Q: A lone arginine stands out in a largely hydrophobic site on the target, a Roadblock/LAMTOR2 domain-containing protein from a Candidatus Lokiarchaeota archaeon. The target reads: MEPYIGGEFFAGIPRIPGVEAVAIVSVDGIPIVSMLPQGVDEKRIAAMTATLLTLSKKAIEEMKKGNFNETYIKGSEGNLLIMQAGPNAILIVSTRNDVRLGLILLDCRRVCEKIAQLI

The starting nanobody, numbered sequentially along its chain, reads: DVQLVESGGGLVQAGGSLRLSCAASGFTGFIIRDYWGRQAPGKGREWVSGIRALSGKTAYASSVKGRFTISRDNAKNTLYLQMNNLKPEDTALYYCVKLVLRADLDVNPFVPTYYWGQGTQVTVSS

Structure prediction before any mutation:
Amino acid sequence: MEPYIGGEFFAGIPRIPGVEAVAIVSVDGIPIVSMLPQGVDEKRIAAMTATLLTLSKKAIEEMKKGNFNETYIKGSEGNLLIMQAGPNAILIVSTRNDVRLGLILLDCRRVCEKIAQLI
Amino acid sequence: DVQLVESGGGLVQAGGSLRLSCAASGFTGFIIRDYWGRQAPGKGREWVSGIRALSGKTAYASSVKGRFTISRDNAKNTLYLQMNNLKPEDTALYYCVKLVLRADLDVNPFVPTYYWGQGTQVTVSS
Repeated sequence: MEPYIGGEFFAGIPRIPGVEAVAIVSVDGIPIVSMLPQGVDEKRIAAMTATLLTLSKKAIEEMKKGNFNETYIKGSEGNLLIMQAGPNAILIVSTRNDVRLGLILLDCRRVCEKIAQLI
Repeated sequence: DVQLVESGGGLVQAGGSLRLSCAASGFTGFIIRDYWGRQAPGKGREWVSGIRALSGKTAYASSVKGRFTISRDNAKNTLYLQMNNLKPEDTALYYCVKLVLRADLDVNPFVPTYYWGQGTQVTVSS
């Protein structure tokens, strides 16, 4: 019991330094968990995230660019990153402009792998 | 305060059946996994069964496979264990465990936390 619950398979989720907001949503657009800016609607973000992921996958497929990896949206005040976390969940994070994108993408991918194992 | 309340235990003759329930309240976050464990007198804790919230994938200890069935009611946030063909060696305190995921930017963007119930006694007479 305890080794499988409190042991090596559930030893925490990796950090993502430099993010300002996070959410995990289902591929069907249902909120799972989030920490979003004040005034931001969790349900609206969840639905939007699922739609963006679906359209991003279709765009990569239509343009014949191989497998979908992530969606990156750049704004004037920061960025959004969207990744699938296994077959059932999606990670979305927001960042400031001054972040190292390569490091954040690596950290997000590690979190997605761990979330996929837990969910 | 988080509360996990098990119910449905009792005294039953060998070959009989019981259905355990685990209701949860007072938590923040999303239950991503549910488990049943048990502890027989004078023995350590034993994992019995688990179920994943999103996929619905289940797993069972070999000692109970084919006799016990874990399930969830997502609308009621209630976990169940249907126990059939009970044996004297199934006698134990049965408890639920929930793995709850929450977001917390100050600690880690995502934090898994285990919550444990107090248990419900199952006694199987020969």

How do they meet?

A: The nanobody's CDR3 runs past that arginine, target Arg15, and covers hydrophobic strands, while CDR1 and CDR2 reach the target's last helix. All structures and binding changes here are computed, not measured. Each round is compared with the parent, the best design so far.

Q: What does F30Y + F110Y do? In CDR1, Phe30 rests on target Ile32; in CDR3, Phe110 nestles among target Ile13, Val22, Ile24, Val33 and Leu91.

A: Predicted affinity falls sharply, and no reliable pose emerges. A hydroxyl may be costly in such greasy surroundings, though either substitution could be responsible.

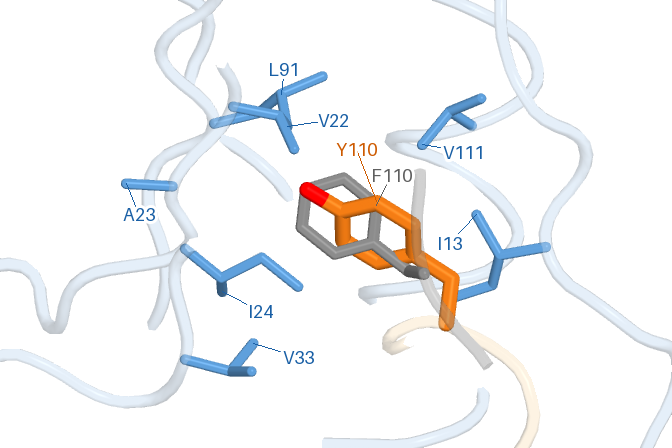
F110Y with target Ile13, Val22, Ile24 and Val33; close-ups show old side chains gray, new ones orange and target residues blue. Throughout, dashed lines are the polar contacts of just the one model drawn; the discussion ignores those that don't recur across predictions.

Q: And I32V + A103Y? Binder Ile32 touches target Leu118 and Ile119, and Ala103 lies against target Ser34 and Met35.

A: The pair is computed to be unfavorable. Val32 keeps both partners, but Tyr103 holds only target Met35, which binder Leu105 loses. The large ring may crowd its neighbor.

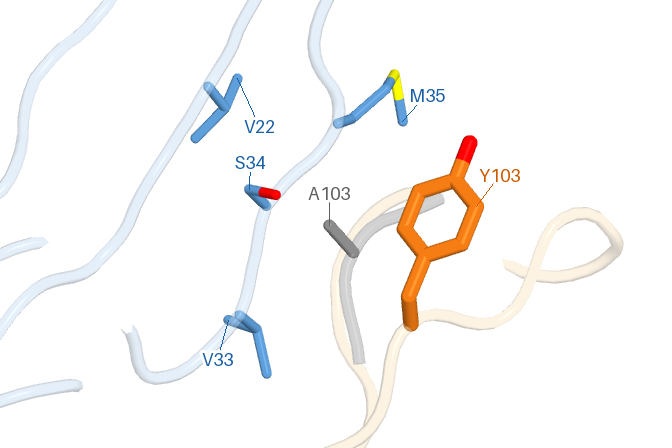
A103Y with target Val22, Val33, Ser34 and Met35.

Q: What about R52K + S55N + V97L? In CDR2, Arg52 hydrogen-bonds to the backbone of target Gln117 and Ser55 grazes target Asn88; Val97 brushes target Ile5.

A: These are predicted to be neutral. Lys52 gives up the hydrogen bond, Asn55 stays marginal, and Leu97 packs against target Ile5. Small gains and losses may cancel.

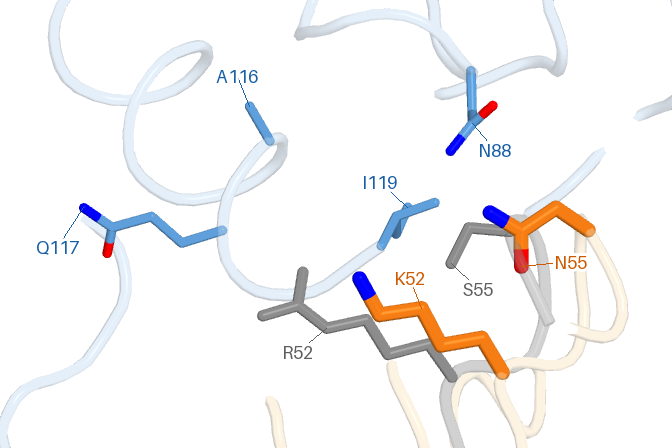
R52K + S55N with target Asn88, Gln117 and Ile119.

Q: How does L105R + V107D + F110L fare? Leu105 covers target Val22 and Met35, Val107 makes a backbone hydrogen bond to target Arg15, and Phe110 occupies its hydrophobic pocket.

A: Predicted affinity falls. The pose shifts, Arg105 finds no stable partner, Asp107 merely skims target Arg15, and Leu110 reaches only target Phe10 and Val33. Weakening several CDR3 contacts together probably costs too much.

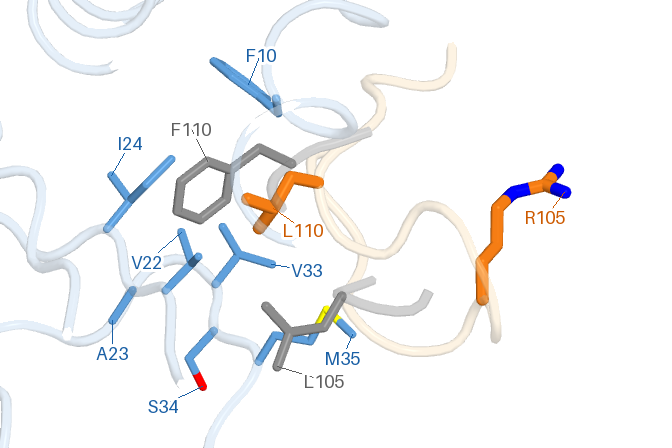
F110L + L105R with target Phe10, Val22, Val33 and Met35.

Q: Take R33A + R52S + F110L. Arg33 in CDR1 hydrogen-bonds to the backbone of target Gln117 and Leu118, Arg52 to that of Gln117, and Phe110 sits in the pocket.

A: This is predicted to be strongly deleterious, leaving no dependable pose. Alanine and serine are presumably too short to reach the helix end, while the pocket residue also shrinks.

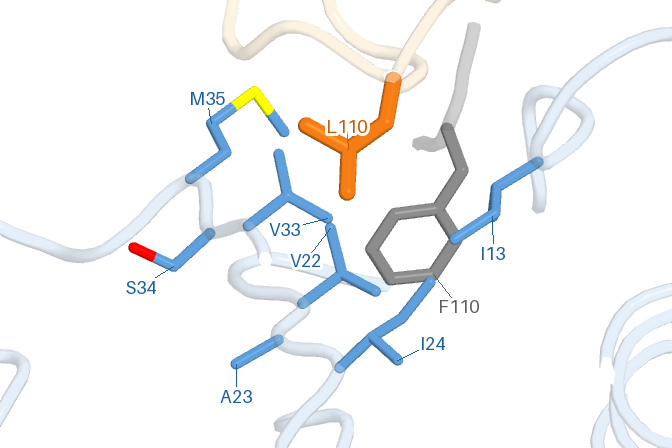
F110L with target Ile13, Val22, Ile24 and Val33.

Q: What of R52K + P112L? Arg52 bonds to target Gln117, and Pro112 in CDR3 touches target Ile13.

A: Predicted affinity rises, making this the parent. Lys52 leans on target Ile119, and Leu112 spans target Ile13 and Leu118. Since R52K appeared earlier in a neutral set, leucine's longer hydrophobic reach is the likelier explanation, though it is not isolated.

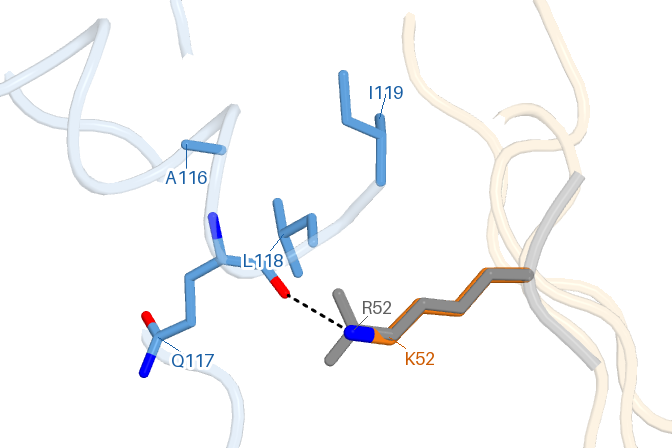
R52K with target Gln117, Leu118 and Ile119.

Q: And F110L + Y114E? Phe110 fills the pocket, and Tyr114 now lies on target Pro3, Ile5 and Phe10.

A: Predicted affinity holds steady, so the parent stays. Leu110 retains target Ile13, Val22 and Ile24, while Glu114 hydrogen-bonds to the backbone of target Gly7. Leucine can apparently serve here in some combinations.

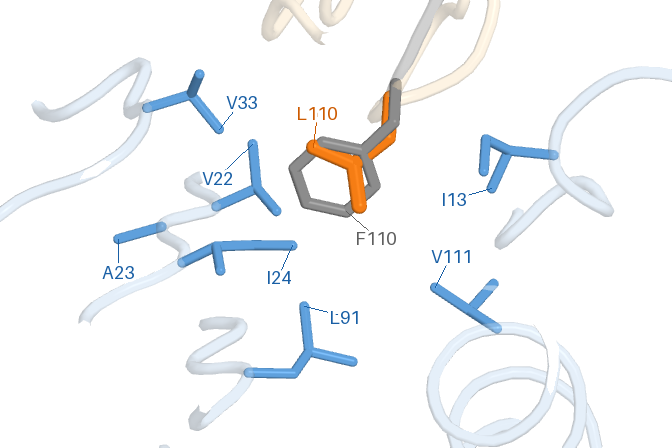
F110L with target Ile13, Val22, Ile24, Val33 and Leu91.

Q: What happens with D104F + L105E + Y114R? Asp104 grazes target Met35, Leu105 covers target Val22 and Met35, and Tyr114 contacts the target's N-terminal loop.

A: The set is predicted to be neutral. In a shifted pose, Phe104 remains peripheral and Glu105 has no lasting contact. Arg114 forms a salt bridge and a backbone hydrogen bond with target Glu8, perhaps offsetting the lost packing.

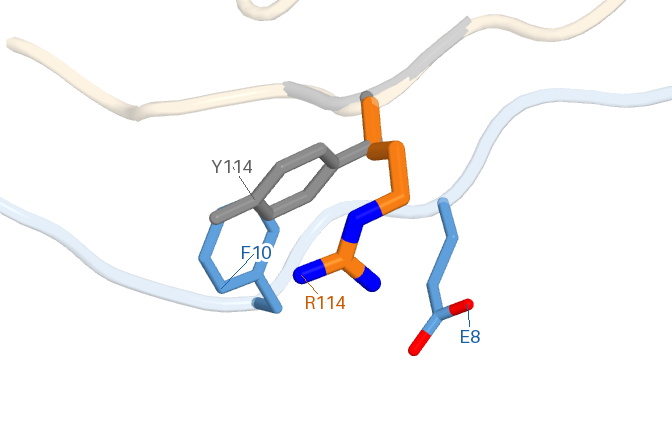
Y114R with target Glu8 and Phe10, the old binder overlaid on the new pose.

Q: How about K52S + V107G? Lys52 rests on target Ile119, and Val107's backbone bonds to target Arg15.

A: That is computed to be highly unfavorable. The binder shifts, Ser52 moves to target Met1, and Gly107 loses the hydrogen bond. Shortening one contact while loosening CDR3 may weaken two parts of the interface at once.

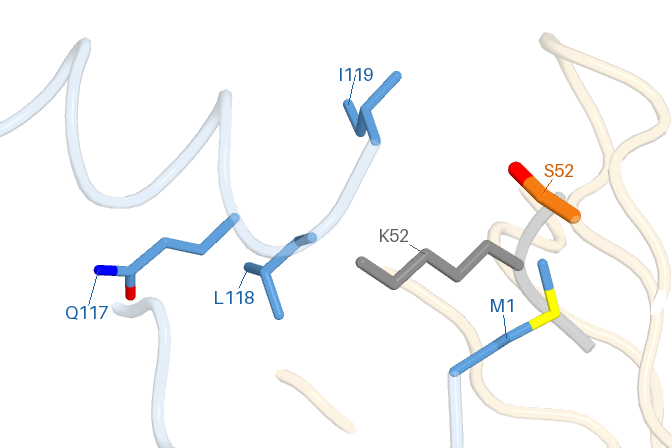
K52S with target Met1, Gln117, Leu118 and Ile119.

Q: What follows from Y35F + A103V + Y114L? Tyr35 touches target Ile5, Ala103 meets target Ser34 and Met35, and Tyr114 covers target Pro3, Ile5 and Phe10.

A: Predicted affinity is about the same. Val103 adds target Val22 and Val33, but Phe35 and Leu114 only brush the N-terminal loop. Better strand packing seems to balance a looser loop.

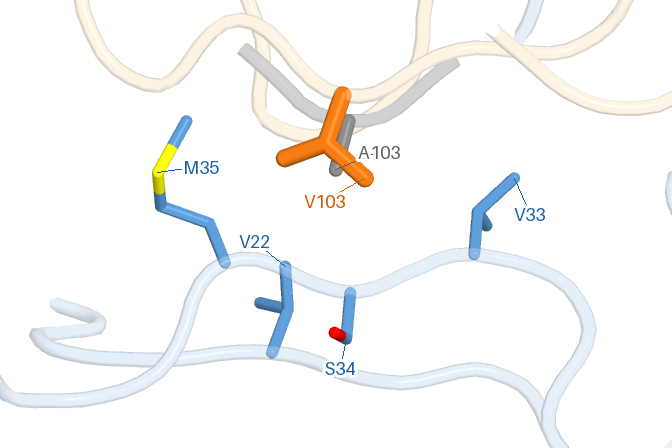
A103V with target Val22, Val33, Ser34 and Met35.

Q: And R33K + S55T + F110N? Besides bonding to the helix end, Arg33 now pairs with target Glu8 and packs against target Phe10. Ser55 skims target Asn88 and Ile119, and Phe110 is in the pocket.

A: Predicted affinity falls steeply, with no trustworthy pose. A polar amide likely suits the pocket poorly, and lysine may not reproduce arginine's several hydrogen bonds.

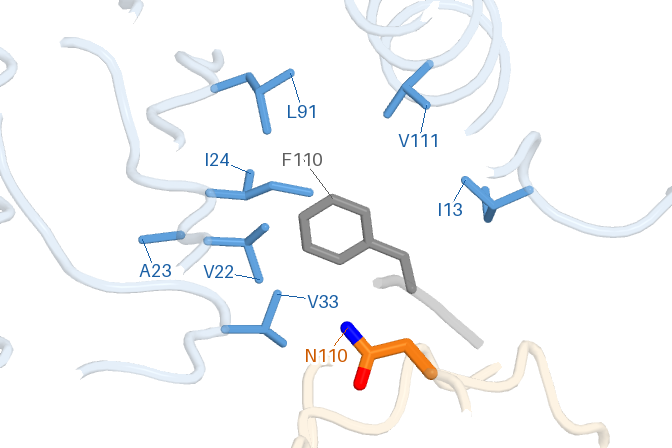
F110N with target Ile13, Val22, Ile24 and Val33, the variant overlaid on the parent's pose.

Q: Consider L101I + L105Y + P109E, all in CDR3. Leu101 touches target Val33 and Ile115, Leu105 target Val22 and Met35, and Pro109 target Arg15, Ile16 and Val22.

A: The trio is predicted to be beneficial and becomes the parent. The pose shifts: Ile101 meets target Phe10 and Val33, Tyr105 lies on target Met35, and Glu109 hydrogen-bonds to the backbone of target Ala11 and Gly12. Binder Asn108 also bonds to the backbone of target Pro14. A closer fit to this loop may explain the gain.

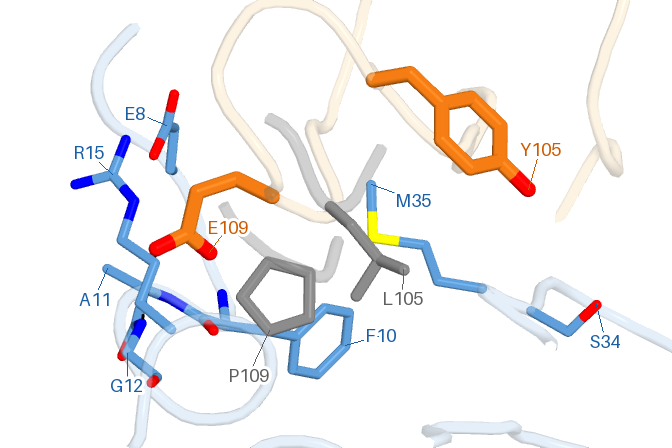
P109E + L105Y with target Ala11, Gly12, Arg15 and Met35, the old binder overlaid on the new pose.

Q: What does F30K + L54K + E109L do? Phe30 rests on target Ile32, Leu54 on target Ser26, Asn88 and Ile119, and Glu109 bonds to target Ala11 and Gly12.

A: It is computed to be unfavorable. Lys30 bonds to the backbone of target Pro31 and Lys54 pairs with target Asp28, while Leu109 touches only target Arg15. The new polar contacts apparently fail to repay the lost packing and loop bonds.

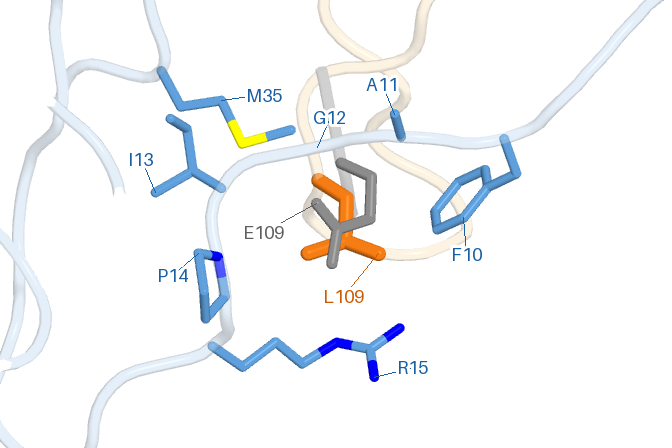
E109L with target Phe10, Ala11, Gly12 and Arg15.

Q: And R33F + E109L + V111K? Arg33 holds the helix end, Glu109 holds the loop, and Val111 grazes target Glu8.

A: Predicted affinity falls, although Lys111 forms a salt bridge with target Glu8. Phe33 turns to target Met1 and Pro3, and Leu109 lies on target Ala11 and Arg15. Neither side chain can hydrogen-bond, which plausibly explains the decline.

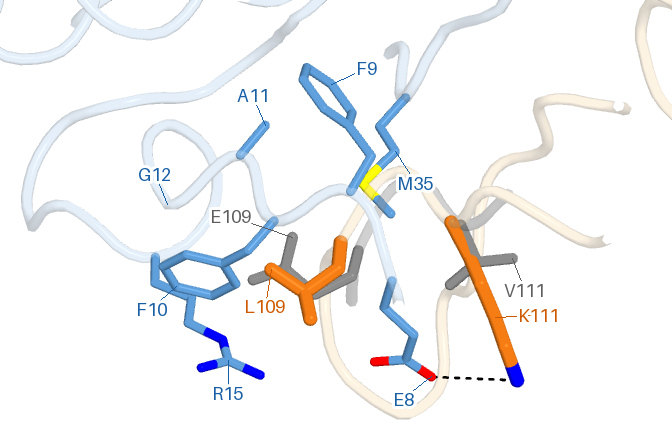
E109L + V111K with target Glu8, Ala11, Gly12 and Arg15.

Q: How does R33G + G50E + L112K fare? Arg33 bonds to target Gln117 and Leu118, Gly50 brushes target Met1, and Leu112 packs against target Leu118.

A: The combination is predicted to be severely deleterious. Gly33 and Glu50 make no stable contact. Lys112 keeps target Leu118 and pairs with target Glu8, seemingly too little to replace the arginine's grip.

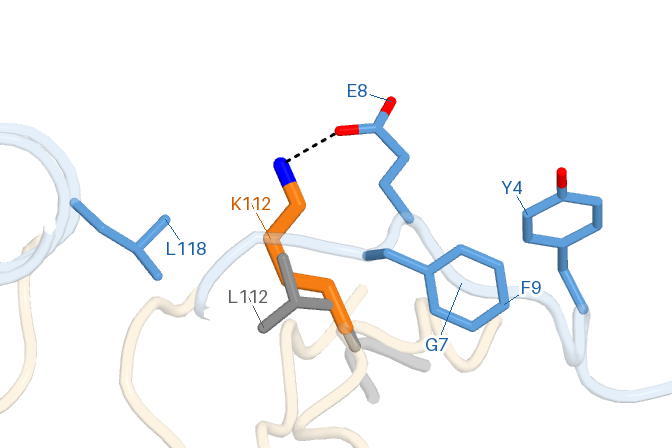
L112K with target Gly7, Glu8 and Leu118.

Q: What about I101Y + F110V + L112I? Ile101 touches target Phe10 and Val33, Phe110 spreads from target Phe10 across the strands, and Leu112 meets target Leu118.

A: Predicted affinity falls a long way. In a shifted pose, Tyr101 reaches target Ile24, Ile32 and Ile119, and Ile112 adds target Phe10 and Ala11. Val110, however, keeps only target Val33, and binder Asn108 leaves the loop. Valine is probably too small for the pocket.

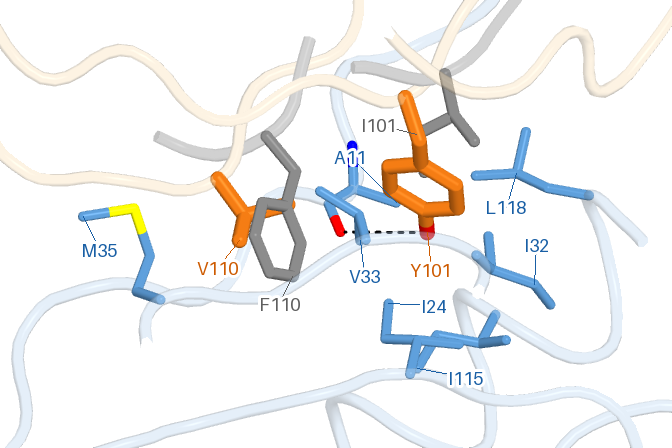
F110V + I101Y with target Ile24, Ile32, Val33 and Met35.

Q: And L54I + N108G + V111D? Leu54 touches target Ser26, Asn88 and Ile119, Asn108 bonds to target Pro14 and packs against target Arg15, and Val111 grazes target Glu8.

A: This is computed to be favorable and becomes the parent. Ile54 trades target Asn88 for target Ile32, while Gly108 and Asp111 contribute little direct contact. As the pose shifts, CDR1 picks up target Ile5, Phe10 and Ile30. Glycine may let the binder settle differently, but the contacts leave the cause unclear.

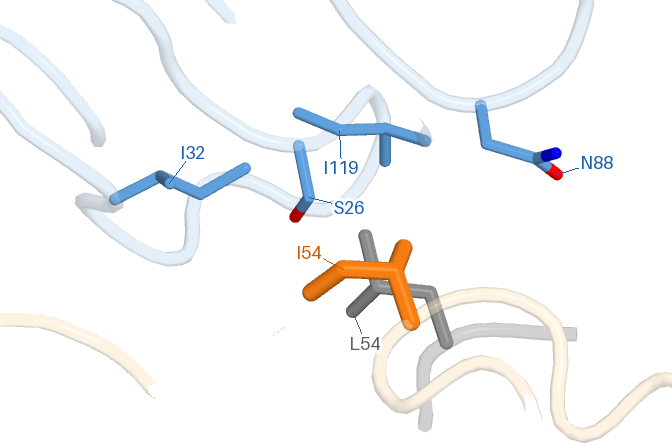
L54I with target Ser26, Ile32, Asn88 and Ile119.

Q: Which design is best overall?

A: That one, with a confidently modelled interface and predicted affinity far above the start. It carries R52K + L54I + L101I + L105Y + N108G + P109E + V111D + P112L and reads: DVQLVESGGGLVQAGGSLRLSCAASGFTGFIIRDYWGRQAPGKGREWVSGIKAISGKTAYASSVKGRFTISRDNAKNTLYLQMNNLKPEDTALYYCVKLVIRADYDVGEFDLTYYWGQGTQVTVSS

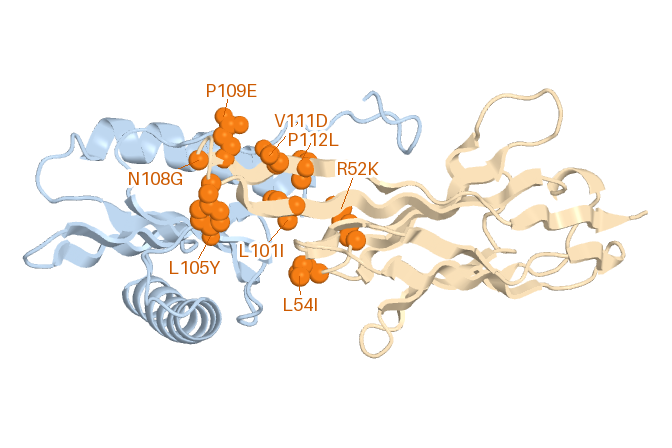
The final complex, target pale blue and binder pale orange, with side chains that differ from the start as orange spheres.

Q: What does this target want from a binder?

A: The predictions favor two main anchors, with the caveat that no substitution is seen alone. One is a large hydrophobic side chain at binder position 110, preferably phenylalanine, against target Ile13, Val22, Ile24 and Val33. The other is binder Arg33, bonding to the backbone of target Gln117 and Leu118 and pairing with target Glu8; every variant replacing it has lower predicted affinity.

Around these, they favor binder Phe30 and Ile54 on target Ile32, Ile101 on target Val33, Leu112 on target Leu118, and a small residue at 103 beside Tyr105 on target Met35. Binder Glu109 fares better than leucine, although in the final pose it simply packs against target Pro14. Position 114 appears tolerant.

The predictions argue against polar or small residues at binder position 110, serine at 52, and giving up packing or backbone hydrogen bonds for salt bridges, which bring no net predicted gain in these rounds.